# Changing a minibinder against CheW

The target is the chemotaxis protein CheW from Erythrobacteraceae.

Target sequence: MAEMVLIVTMAGEKVAVRTTLITTVIQLATVCPVPRAPEHVAGITALRSRGMLVIDCRVSLGENEVAECSVDNHAVVIEMEGHAYALAVDGVHDVSEIISGPAPVQVSLPGNWKNASEGMVELPTGSAMLVDPFRLIAGPVQEVDAA

Starting binder: SLSLQERILKYVDKILDWIKKKIEKVNNPEVKEKYEKLYEKVKEFRSKVSKKPGTPKEYRDLYNKLTDEDGNLIKILFAKFAEDDPLMQKIFFN

Here is the predicted structure of the unmutated complex.
Amino acid sequence: MAEMVLIVTMAGEKVAVRTTLITTVIQLATVCPVPRAPEHVAGITALRSRGMLVIDCRVSLGENEVAECSVDNHAVVIEMEGHAYALAVDGVHDVSEIISGPAPVQVSLPGNWKNASEGMVELPTGSAMLVDPFRLIAGPVQEVDAA
Amino acid sequence: SLSLQERILKYVDKILDWIKKKIEKVNNPEVKEKYEKLYEKVKEFRSKVSKKPGTPKEYRDLYNKLTDEDGNLIKILFAKFAEDDPLMQKIFFN
């Protein structure tokens, strides 16, 4: 089965997202903050006929301070449970087939990368981390040390 | 200056060229077949766009009929190639 990914930059890193999960790619214009929203929710964007939550992938991945982004942001649109979400990304690069993987990452990843990662995939251009956009929409996981 | 139809077809032709180059590079027959199927779907879309000059709504309706896995991939590729074109964004992206 030939699987395809979109290569984007999230939190300064090039990563892969499965195209089967992506409805489209847009350029973000206006994002209106939502009071009391979780910190990884940047706000709501006004589209033609509906509002759509904008997810700050830097916050979802645990990045509190990042190099200043360009004024023109792109977003990858993901549908989850009948709702559309805009994952704000630093860049959209290419579509590529997966040659092999995902292979588990055996080394502990920093921050929320561990929770967002599905492992490494091999592409014609080299290796890339495959990220699960649903975990980015859910936001950073609060660790609770019960025992 | 390009008409709306010609502008849309420009991006569709970029997608076709991109897929053709992928088909030429890929040796895995299953992956090649995936790209060939996508190529034929884009050609079908191109034919519908080129049939006659249309309104923005008519092109949006054609675009929004792209609803299966290959259709969504066409939308991703179109958005990628047209990412710096505000008119395409206004017409096609909700």

All structures and binding changes here are computed predictions, not experimental observations.

1. Y35K+Q89Y changed binder Y35, which lay against target M4 and hydrogen-bonded to E97, and binder Q89, which grazed target Q27. The predicted outcome was a large loss of binding, so the starting binder remained the incumbent. No reliable pose emerged to show which change was responsible.

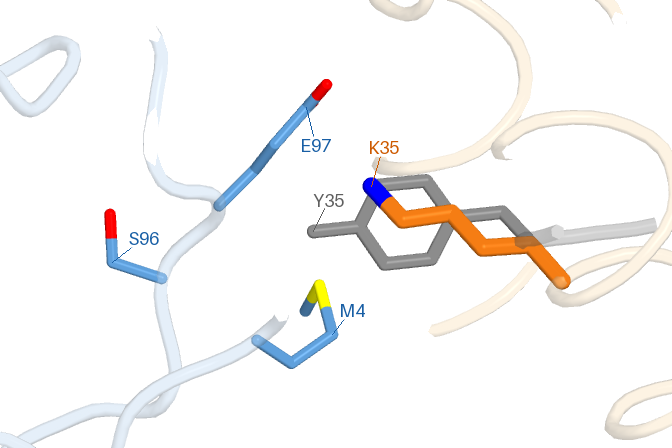
Y35K near target M4, S96 and E97, with the old side chain gray, the new one orange and target residues blue. Throughout, dashed lines are the polar contacts of just the one model drawn; the text goes by what most predictions agree on, which may be fewer bonds.

2. E69K+L73A+K80P altered three residues of the binder's fourth helix, which respectively touched target T20, T19 and V95, and H93 and D94. The complex was predicted to form far less readily, and the model could not place the binder with confidence. Proline may have disrupted the helix, but the three effects could not be separated.

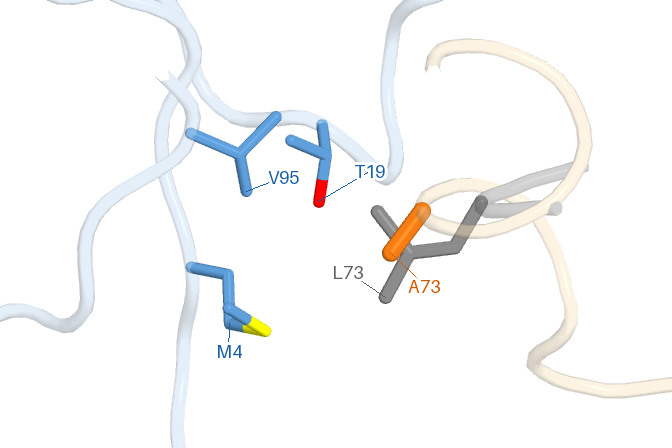
L73A near target M4, T19 and V95.

3. W18Y+A79Y replaced a first-helix tryptophan resting on target V95 and a fourth-helix alanine touching target V25. Predicted affinity increased, and this variant became the incumbent. Y18 hydrogen-bonded to target D94 and the V95 backbone. Y79 spread across target V25, I26, Q27, H74 and V92, hydrogen-bonding to H74 and the I26 backbone. The ring probably filled space that alanine had left empty, though either tyrosine could have contributed.

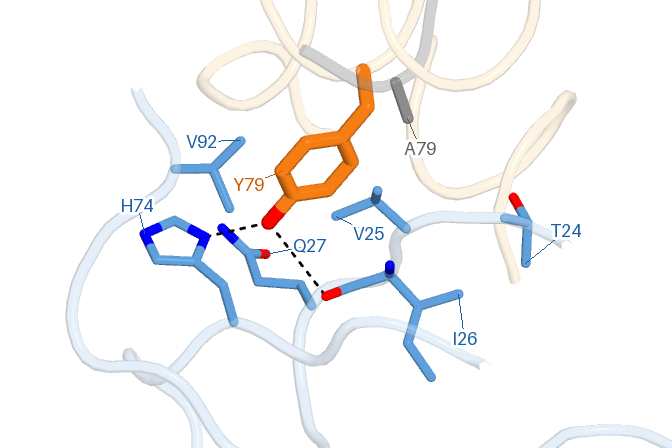
A79Y among target V25, I26, Q27, H74 and V92.

4. L73N+I76V changed two nonpolar binder residues: L73 lay on target M4 and V95, and I76 on target L6, T19 and I22. The outcome was a large loss of predicted binding. N73 kept M4 and hydrogen-bonded to T19, while V76 reached only L6 and V95. The added hydrogen bond apparently did not make up for poorer hydrophobic packing.

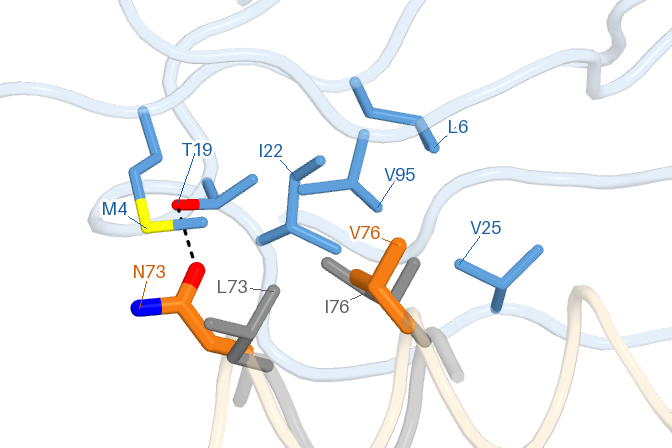
L73N+I76V near target M4, L6, T19, I22 and V95.

5. I76V alone removed one methyl group from the isoleucine touching target L6, T19 and I22. The complex was expected to form less readily. Valine held only L6, which suggested that it was too short for this pocket. The milder loss than in variant 4 implied that L73N had also been costly there.

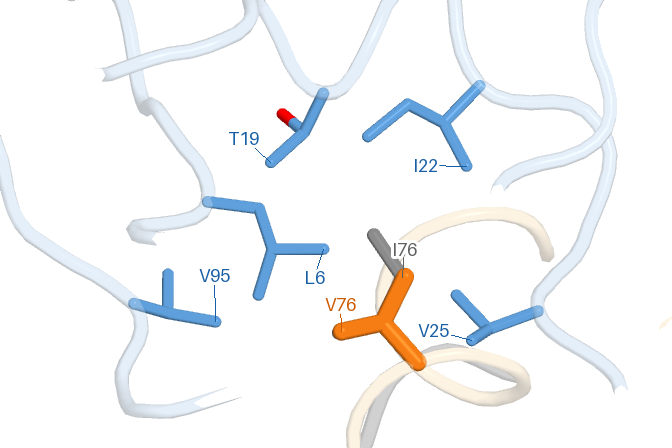
I76V beside target L6, T19 and I22.

6. Y79S removed the binder ring covering target V25, I26, Q27, H74 and V92. Modelled affinity decreased relative to the incumbent. Serine still touched V25 and hydrogen-bonded to its backbone and to target T24, but those bonds seemed to replace only part of what tyrosine had supplied.

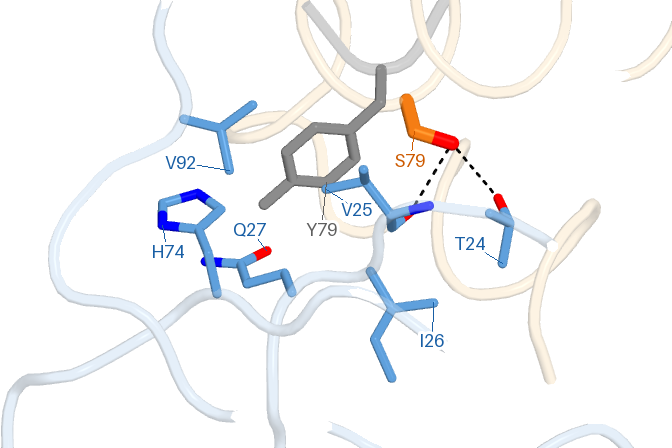
Y79S near target T24, V25, I26, H74 and V92.

7. K75Q+I76V+Y79T changed binder K75, which rested on target T24, along with the pocket isoleucine and the tyrosine spanning target V25 to Q27. The predicted result was a large loss of binding. Q75 hydrogen-bonded to T24, but V76 retained only target L6, and T79 only V25 and H74. Shrinking two packing residues together probably compounded the cost.

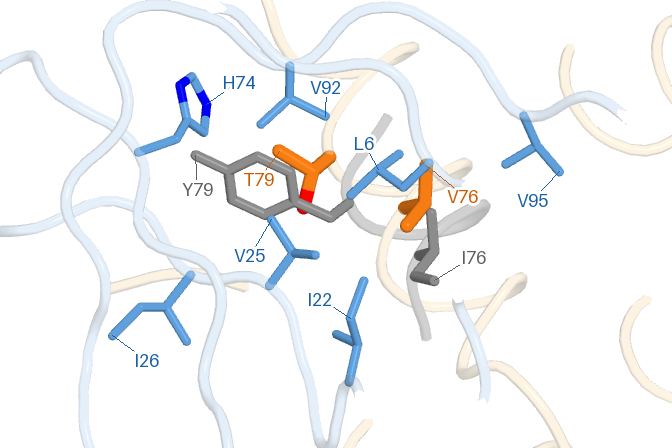
I76V+Y79T near target L6, I22, V25, H74 and V92.

8. E30N+N94W replaced a second-helix glutamate hydrogen-bonded to the backbone of target A2 and the binder's terminal asparagine, which skimmed target L47 and R48. The complex was predicted to form about as readily, and the incumbent stayed. N30 made no lasting contact, while W94 settled against R48. Either both peripheral changes mattered little or their effects cancelled.

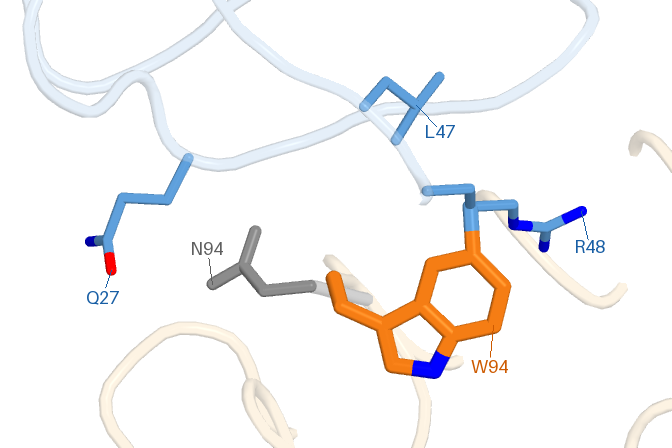
N94W near target Q27, L47 and R48.

9. Y79Q put a flexible amide in place of the ring that hydrogen-bonded to target H74 and the I26 backbone. Computed affinity fell sharply. Glutamine touched only target V25 and I26, and binder K80 lost its salt bridge to target D94. With neither tyrosine's coverage nor serine's substitute hydrogen bonds, glutamine plausibly offered the least of the three.

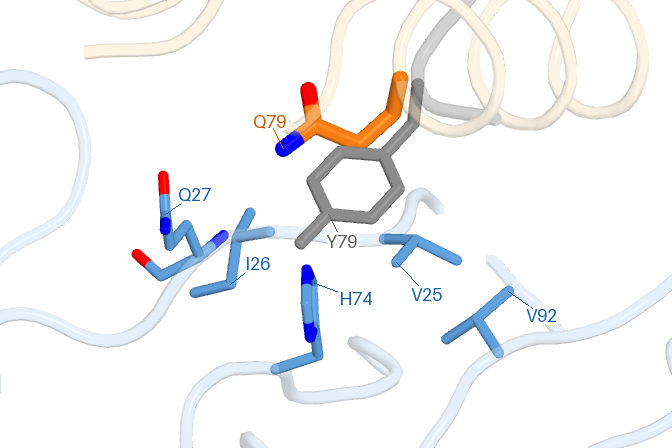
Y79Q among target V25, I26, Q27, H74 and V92.

10. K75Q+Y79S+E83A changed the lysine on target T24, the tyrosine over target V25, and a binder loop glutamate hydrogen-bonded to target H74. The outcome was no real change in predicted binding, and the incumbent was kept. Q75 and S79 both hydrogen-bonded to T24, S79 also bonded to the V25 backbone, and A83 barely reached the target. Since Y79S alone had fared worse, one or both companions apparently compensated, though the contacts did not establish how.

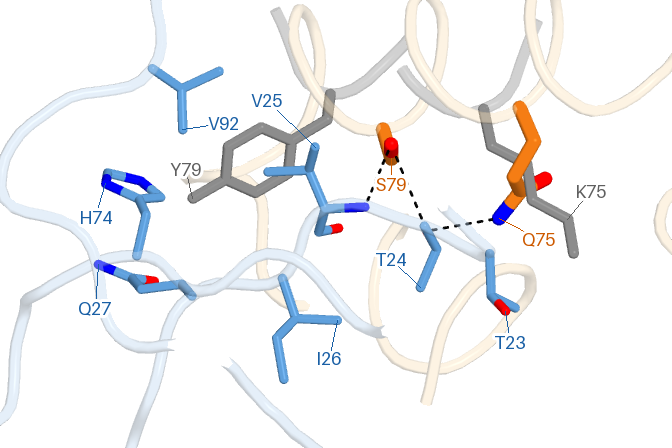
K75Q+Y79S near target T23, T24, V25 and H74.

11. Y79L+K90A replaced the tyrosine bonded to target I26 and H74, and a fifth-helix lysine whose contact with target R48 was a backbone hydrogen bond. The complex was expected to form far less readily, and no dependable pose was found. Leucine lacks tyrosine's reach and hydroxyl, but its effect was not isolated from K90A.

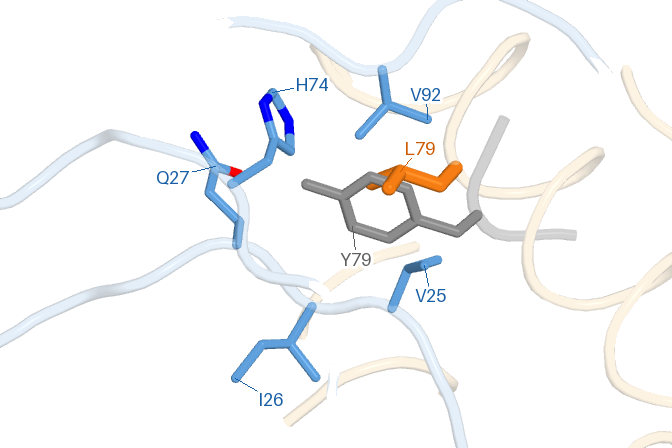
Y79L near target V25, I26, H74 and V92.

12. I76L moved the branch point of the side chain nestled against target L6, T19 and I22. Predicted affinity decreased. Leucine kept L6 and T19 and gained target V25 and V95, but lost I22, as valine had. The pocket seemed to select for shape as well as hydrophobicity.

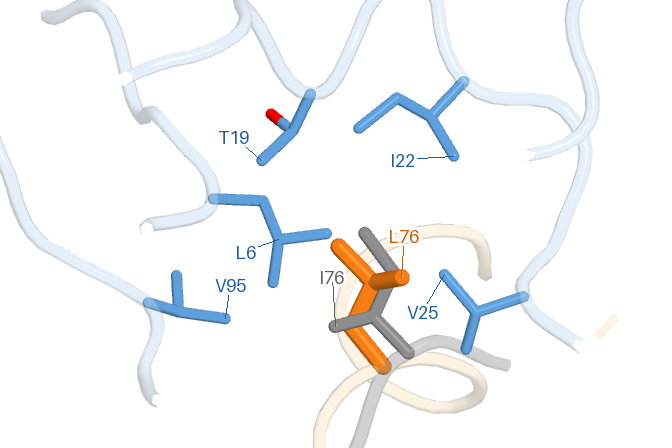
I76L among target L6, T19, I22, V25 and V95.

13. I76V+N94Q shortened the same pocket residue and lengthened the binder's terminal side chain at the edge of target L47 and R48. The modelled outcome was a loss of binding. V76 again touched only target L6, and Q94 remained marginal. The resemblance to variant 5 pointed to valine as the cause.

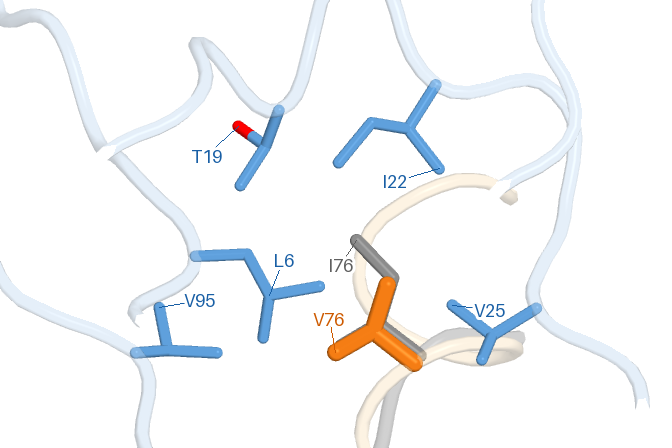
I76V near target L6, T19, I22 and V95.

14. K80L replaced a fourth-helix lysine that formed a salt bridge with target D94 and a hydrogen bond to the H93 backbone. The complex was predicted to form more readily, making this variant the incumbent. Leucine packed against target V92 and D94, and binder V31 and E83 gained packing on target M4 and H74, respectively. Charged groups pay to shed water, so nonpolar contact may have been worth more here than the salt bridge.

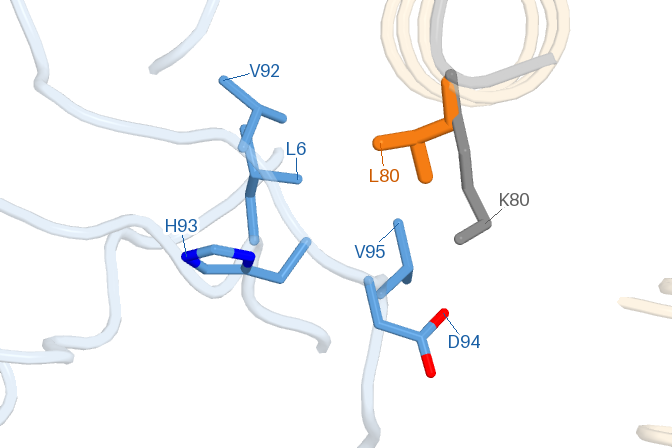
K80L beside target V92, H93 and D94.

15. K34L+I76H+L80N changed binder K34, which contacted target A2 and M4, the isoleucine in the target's L6 pocket, and the new leucine on target V92 and D94. Expected affinity dropped steeply. The binder adopted a different pose, with L34 on target A46 and G51, H76 on V34, V41 and L53, and N80 on R36 and A37. Making two packing positions polar may have undermined the original fit.

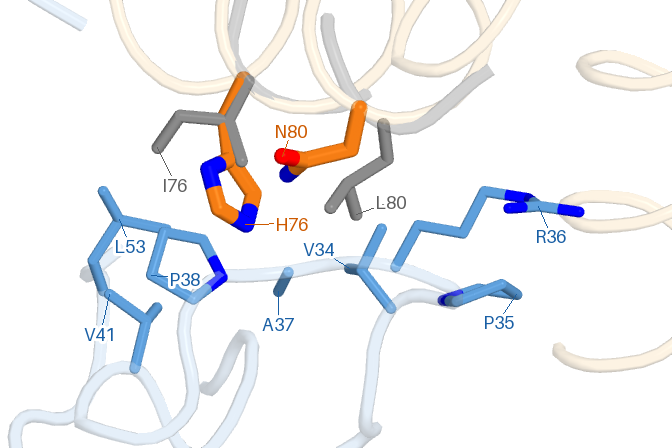
I76H+L80N near target V34, R36, A37, V41 and L53, with the earlier binder superimposed on this variant's pose.

16. N72R+K75R+F93S changed binder N72, hydrogen-bonded to the target I22 backbone, K75, resting on target T24, and the tail residue F93, which brushed target T24, V25 and L47. The predicted outcome was a gain in binding, and this variant became the incumbent. R72 bonded to the backbone of target T20 and I22 and lay against T23. R75 bonded to the T23 backbone, despite approaching the like-charged target R48. S93 touched target I26 and Q27 and bonded to the Q27 backbone. These backbone bonds probably helped, but no single change could be credited.

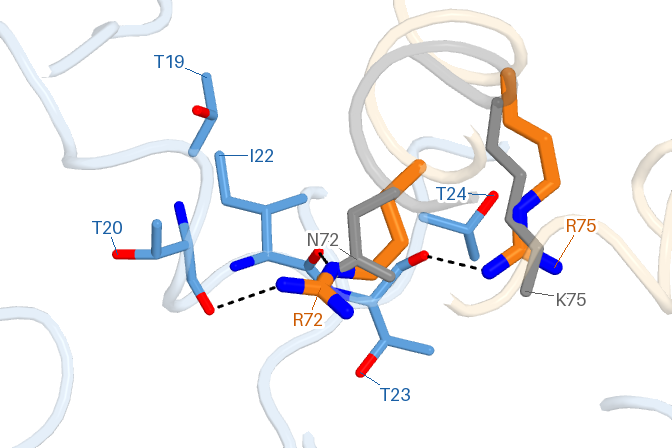
N72R+K75R along target T19, T20, I22, T23 and T24.

The best design was variant 16, carrying W18Y+N72R+K75R+A79Y+K80L+F93S. Its interface was modelled with confidence, and its predicted binding was far stronger than the starting binder's.

Final binder: SLSLQERILKYVDKILDYIKKKIEKVNNPEVKEKYEKLYEKVKEFRSKVSKKPGTPKEYRDLYNKLTDEDGRLIRILFYLFAEDDPLMQKIFSN

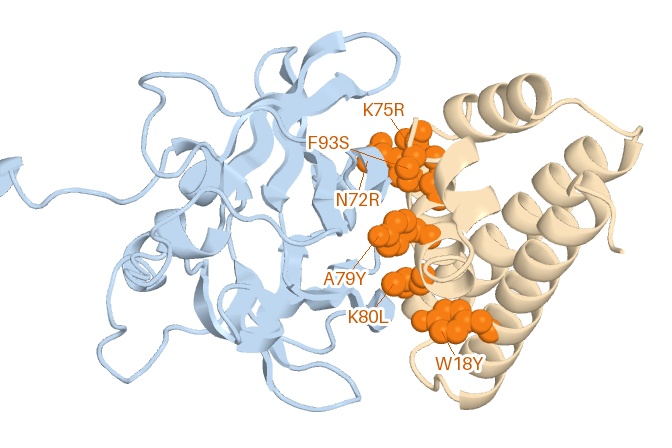
The whole final complex, with the target pale blue, the binder pale orange and side chains differing from the start as orange spheres.

Against CheW, the predictions favor an interface carried by the binder's fourth helix. They favor isoleucine at 76 for target L6, T19 and I22, tyrosine at 79 to pack and hydrogen-bond around target V25, I26 and H74, leucine at 80 against target V92, and probably leucine at 73 over target M4 and T19. Around this core, they support hydrogen-bonding side chains, although these were changed only in combination: arginines at 72 and 75 and serine at 93 for exposed target backbone, and tyrosines at 18 and 35 for target D94 and E97. They disfavor valine or leucine at 76, shrinking Y79 without compensating changes, and combinations that put polar residues or proline into the nonpolar core.